Designing a nanobody against ribosomal protein eL31

The surface this nanobody covers consists of the exposed edge and face of a small beta sheet, together with parts of the neighboring helices. It belongs to large ribosomal subunit protein eL31 from a Candidatus Lokiarchaeota archaeon. All structures here are computed, and so is every gain or loss in binding, with no measurement to confirm them.

Target sequence: MDERIYTVPLRKVYWTGSKRKRANRAVKEVKQFVDRHMKPDFLLIEQEVNQKIWSRGIEKPPRKLRIRATKNAENLVRVYLAEG

Starting nanobody sequence: QVQLQESGGGLVMTGGSLRLSCAVSGRTDSINVVAWFRQAPGKEREFVSGMYWRKGKTYSADSVKDRFTISRDKTKNTVYLQMNSLKPEDTAVYYCAASVENIGVNWLNLREFDYWGQGTQVTVSS

Here is the predicted structure of the unmutated complex.
């Protein structure tokens, strides 16, 4: 079991594209970040992560997001919202 | 352009077995992942088991992984969910879903599944 804490920068979702799609782009960025850093065969992002991204509405995702990601022997990566 | 049709649901006693089928038709070459979800009354739809369409690797939720097995018959474009040692808490409508997404699918996120069947009821009695 491998476990890592990341701070995912999300500021770039504000720089280009429609503001009505910012939360969608933030979700995609978290997925791409985890793919780059952990190379999962199976990706399981817990709902609390998405809830945080959408918590202030579609146009105001957080500028960064702190996550805890675990990877098991089968390359299954599970992503949680990190505490504090 | 993908159609999914579930079958095989029904009433079964605790400890029994049931095999669900998901017939997949249409543009099946575009499919990346097929998965089973379930929704019990008053609860949110949740992931049960899924597989990559082409390479066949599978993942099942921890609550069912030693009792449920997902498989595929490539000759019939059919995905199966073999459910053994059934419990009353397995009672739900079971849905087959497919994703055409090429970049990593979040298997817990219903919105990443593009096509859904109509569901089949599974009822496990005491």

Residues are numbered sequentially along each chain, without an antibody numbering scheme. In the starting model, the binder's CDR2 loop gathers around target D41 and F42, while CDR3 follows the target strand from F42 to I45 and reaches the helix bearing K31. Each candidate adds mutations to the best design so far, initially this nanobody, and is compared with it.

The first candidate combines T58R and E112K, and is expected to reduce affinity sharply. Binder T58 only grazes target F42, but E112 lies against target K31 and forms a salt bridge with it. The mutant cannot be placed reliably on the target. Repulsion between lysines is a plausible cause, although this pair alone cannot separate the mutations.

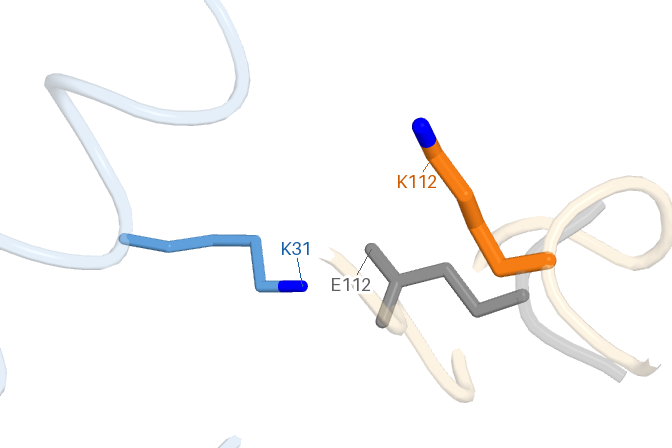
E112K near target K31, with the variant overlaid on the earlier pose, the old side chain in gray, the new one in orange and the target residue in blue. Here and below, any dashes link polar atoms that lie close in one sampled model; the discussion ignores those that don't recur across predictions.

Y59M with E112W is predicted to be very harmful. Binder Y59 rests on target F42, L44 and L76 and hydrogen-bonds to R78. Methionine lacks its ring and hydroxyl, while tryptophan at 112 cannot form the salt bridge to target K31. Either loss might explain why no dependable binding arrangement emerges.

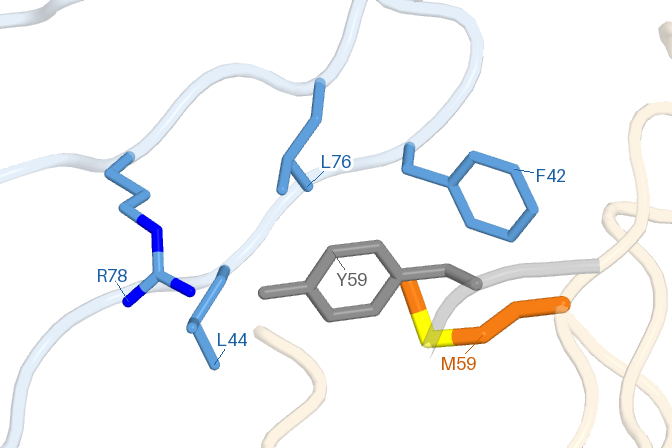
Y59M with target F42, L44, L76 and R78.

With Y52E and K57R, the modelled interface deteriorates severely. Binder Y52 and K57 both lean on target F42, the tyrosine also hydrogen-bonding to the backbone of D41 and the lysine pairing with its charge. Arginine stays positive, but glutamate replaces a ring with an acid near the target's aspartate. That may be unfavorable, though the mutant's placement is too uncertain to tell.

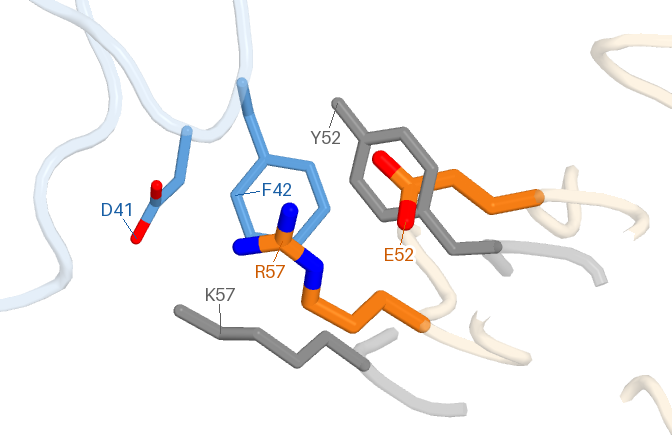
K57R and Y52E with target D41 and F42.

Y59F together with L108F is expected to hurt. Binder position 59 loses the hydroxyl that can bond to target R78, and position 108, where leucine fits against target L44 and E46, gains a rigid ring. The position of the binder becomes doubtful, and neither mutation can be singled out.

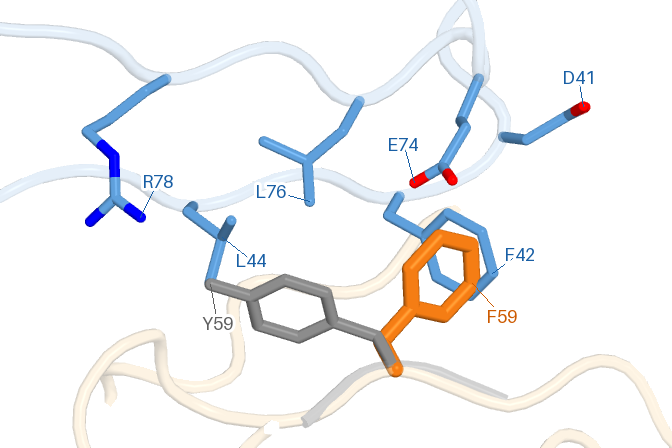
Y59F overlaid on the earlier pose, with target D41, F42, L44, E74, L76 and R78.

V34M is predicted to be harmless, but no improvement. Neither valine nor methionine at this CDR1 position makes lasting contact with the target, which fits the lack of effect. The mutation is not kept.

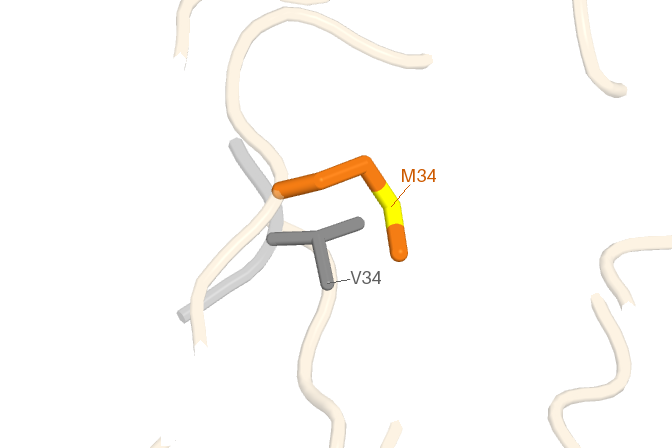
V34M, with no target residue near enough to be drawn.

Y52V and K57I are expected to reduce affinity greatly. Although hydrophobic side chains might suit target F42, these cannot reproduce the hydrogen bond and salt bridge to target D41. No convincing complex results, suggesting that this patch needs more than greasy contact.

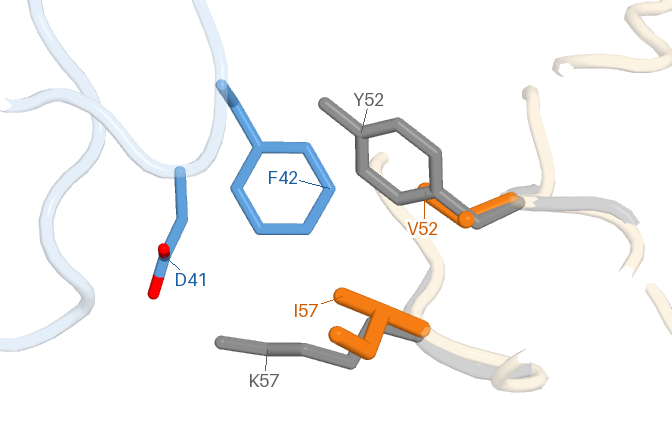
K57I and Y52V overlaid on the earlier pose, with target D41 and F42.

The next candidate, W53L with N106D, is predicted to be highly harmful. Binder W53 has no persistent target contact, whereas N106 sits against target I45 and hydrogen-bonds to its backbone. Aspartate cannot donate a hydrogen bond as an amide can, and leucine might alter the shape of CDR2. Without a trustworthy model of the complex, both explanations remain open.

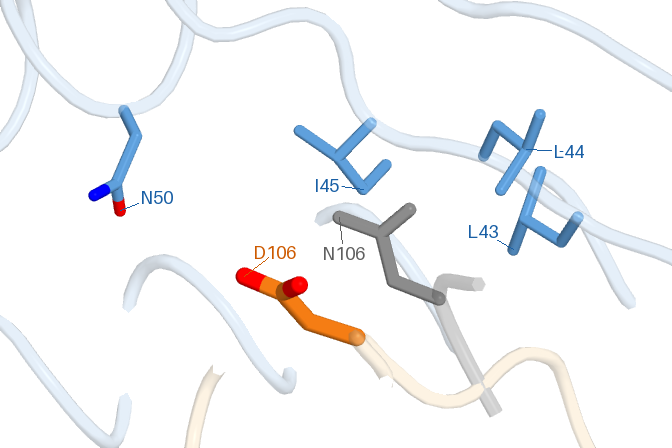
N106D with target L43, L44, I45 and N50.

T58R alone is expected to leave affinity about the same. Like threonine, the arginine merely brushes target F42, although neighboring binder K57 now rests against target D41. The mutation is dropped, but its neutrality points to E112K as the likely trouble in the first candidate.

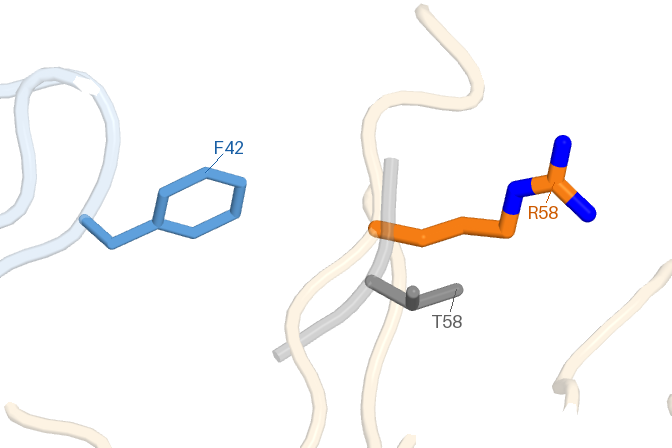
T58R with target F42.

W107Y is expected to hurt badly. Binder W107 covers target F42 and L44, while its backbone hydrogen-bonds to that of L43. Tyrosine could in principle make the same backbone bond, yet the mutant finds no reliable placement. The larger indole ring may be needed to seat CDR3 along the strand.

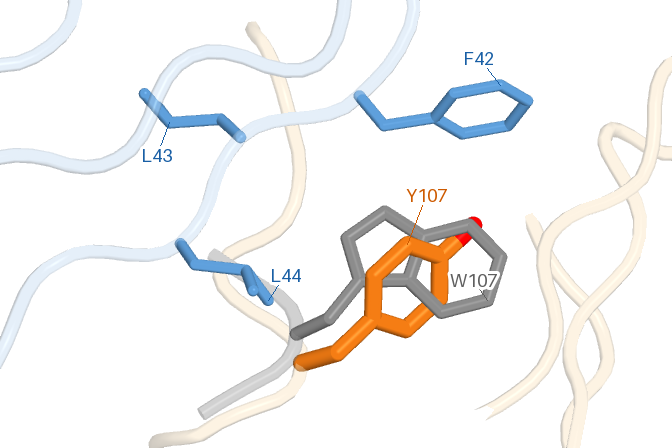
W107Y with target F42, L43 and L44.

Under I103L and L108V, the modelled interface deteriorates markedly. Binder I103 only skims target K31 and Q32, while L108 nestles against target L44 and E46. A shorter valine might fail to fill that space, but the new contacts are uncertain and either mutation could be responsible.

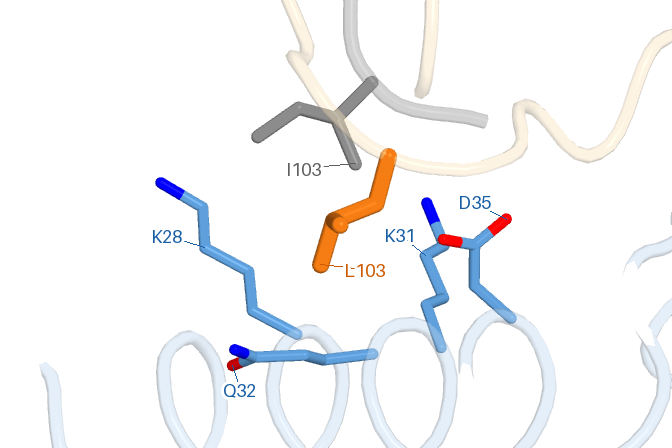
I103L with target K28, K31, Q32 and D35.

N109D is expected to enhance affinity. The binder's asparagine has no regular partner on the target, whereas aspartate hydrogen-bonds to target N50. A carboxylate is a strong acceptor for an amide's hydrogens, which probably accounts for the gain. This candidate becomes the best design so far, and D109 is carried forward.

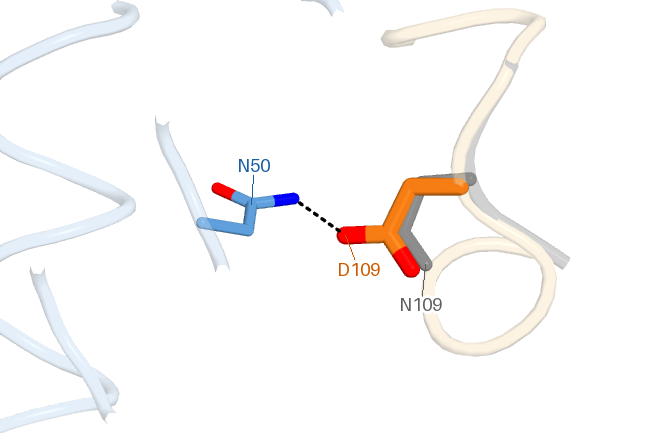
N109D with target N50.

V33A is predicted to be neutral. Neither residue at this CDR1 position engages the target steadily. Elsewhere, binder Y52 loses its hydrogen bond to the target D41 backbone and W107 its contact with target F42, apparently at little cost. The best design so far keeps valine.

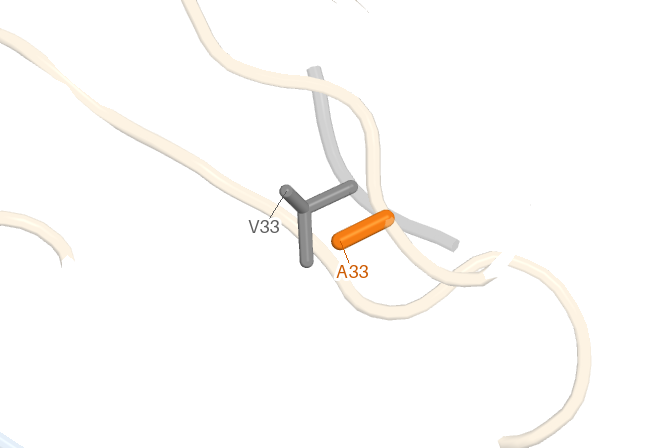
V33A, with no target residue within drawing range.

V105P with L108G is expected to hurt considerably, and leaves the binding arrangement unresolved. Binder V105 makes only glancing contact with target L43, but proline would constrain the loop, and glycine removes the side chain that meets target L44 and E46. Altered loop shape and lost packing are both possible causes.

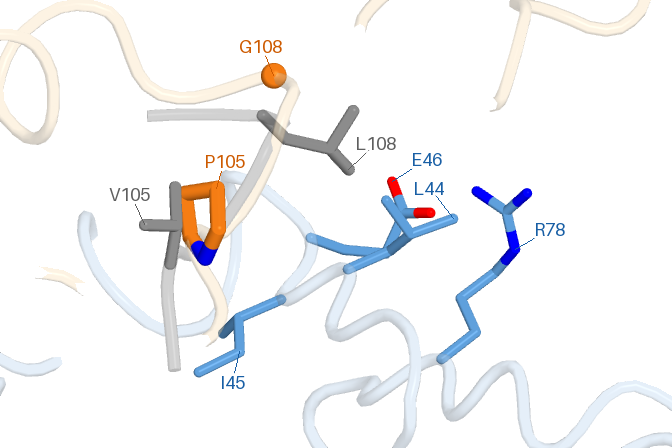
L108G and V105P overlaid on the earlier pose, with target L44, I45, E46 and R78.

Y52T is predicted to be harmful. Threonine scarcely reaches target D41 and F42, losing the tyrosine's backbone hydrogen bond and close packing, and binder D109 also lets go of target N50. Since V33A sheds the same bond to D41 without a clear penalty, the ring's packing may matter more than its hydroxyl.

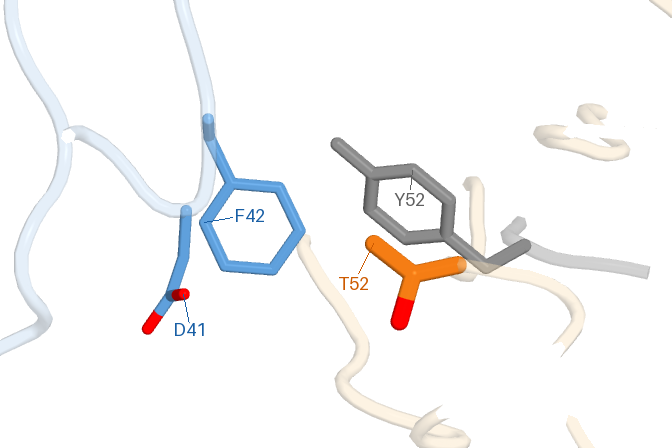
Y52T with target D41 and F42.

L108W is expected to reduce affinity steeply. In place of leucine's fit against target L44 and E46, the model offers no credible arrangement, perhaps because tryptophan is too bulky. Smaller residues at 108 also fare poorly, though only alongside other mutations, so the site may require a close match in size and shape.

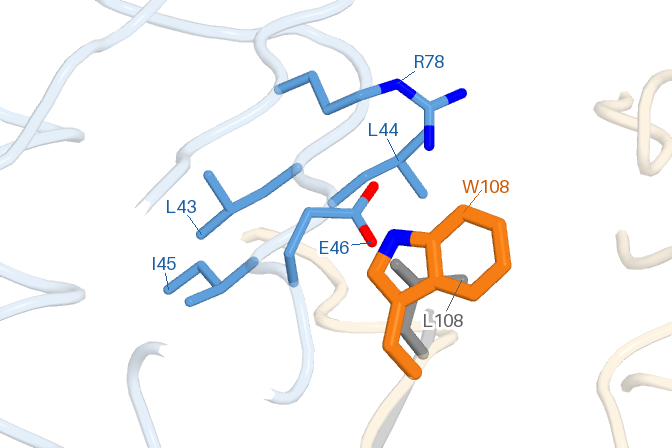
L108W with target L43, L44, I45, E46 and R78.

With V33A and G104K, the modelled interface improves. Binder K104 preserves glycine's backbone hydrogen bond to target K31, adds a salt bridge to D35, and lies against P40 while hydrogen-bonding to its backbone. Binder E101 also gains a salt bridge to target K28. A33 still has no stable target contact, and the Y52 bond to target D41 and the W107 contact with target F42 disappear as before. Because V33A alone is neutral, the lysine probably supplies the gain, its flexible chain delivering a positive charge to an acid and a backbone carbonyl. Both mutations enter the best design so far.

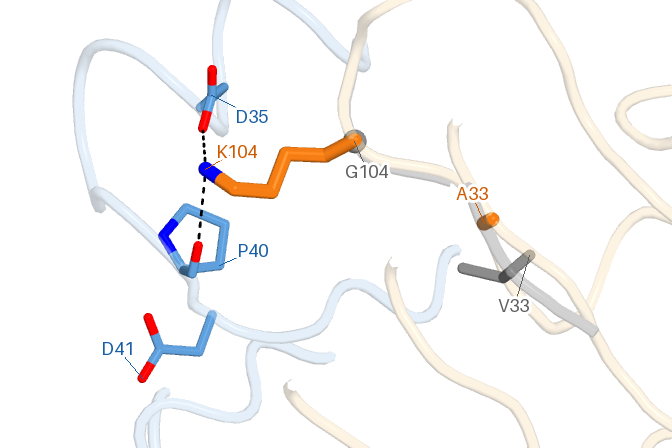
G104K with target D35, P40 and D41, in the candidate that also carries V33A.

K104R is expected to hurt. Arginine retains the lysine's interactions with target K31, D35 and P40, and adds packing against D35 and L43. These contacts do not explain the decline, and lysine stays.

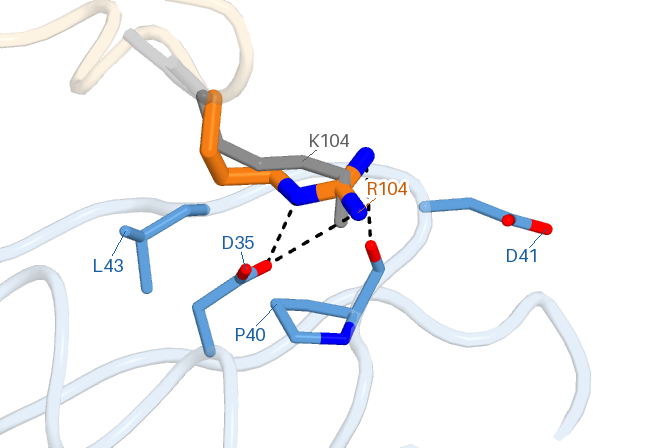
K104R with target D35, P40, D41 and L43.

The best design overall carries V33A, G104K and N109D. It is predicted to bind far better than the starting nanobody, and its interface is modelled with confidence.

Final nanobody sequence: QVQLQESGGGLVMTGGSLRLSCAVSGRTDSINAVAWFRQAPGKEREFVSGMYWRKGKTYSADSVKDRFTISRDKTKNTVYLQMNSLKPEDTAVYYCAASVENIKVNWLDLREFDYWGQGTQVTVSS

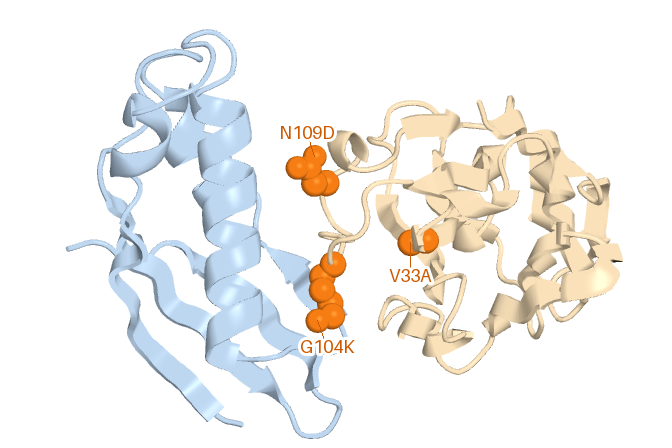
The final complex, with the target in pale blue, the binder in pale orange and the side chains that differ from the start as orange spheres.

The predictions favor a binder that covers the target's hydrophobic F42, L44 and L76 with well-fitted side chains: tyrosines at binder positions 52 and 59, tryptophan at 107 and leucine at 108. The target's strand edge takes backbone hydrogen bonds, at L43 from the W107 backbone and at I45 from N106. Around this core, the models favor complementary polar groups, with binder K57 facing target D41, K104 reaching D35 and P40, E101 and E112 pairing with K28 and K31, and D109 bonding to N50.

The predictions argue against shrinking the rings at binder positions 52 or 107, enlarging L108, placing a positive charge opposite target K31, or exchanging K104 for arginine. Positions 33, 34 and 58 tolerate the mutations tried, while the case for keeping K57, Y59 and N106 rests on their contacts and on paired mutations. The predicted gains come from leaving the core side chains alone and giving CDR3 charged residues that reach polar partners at its rim.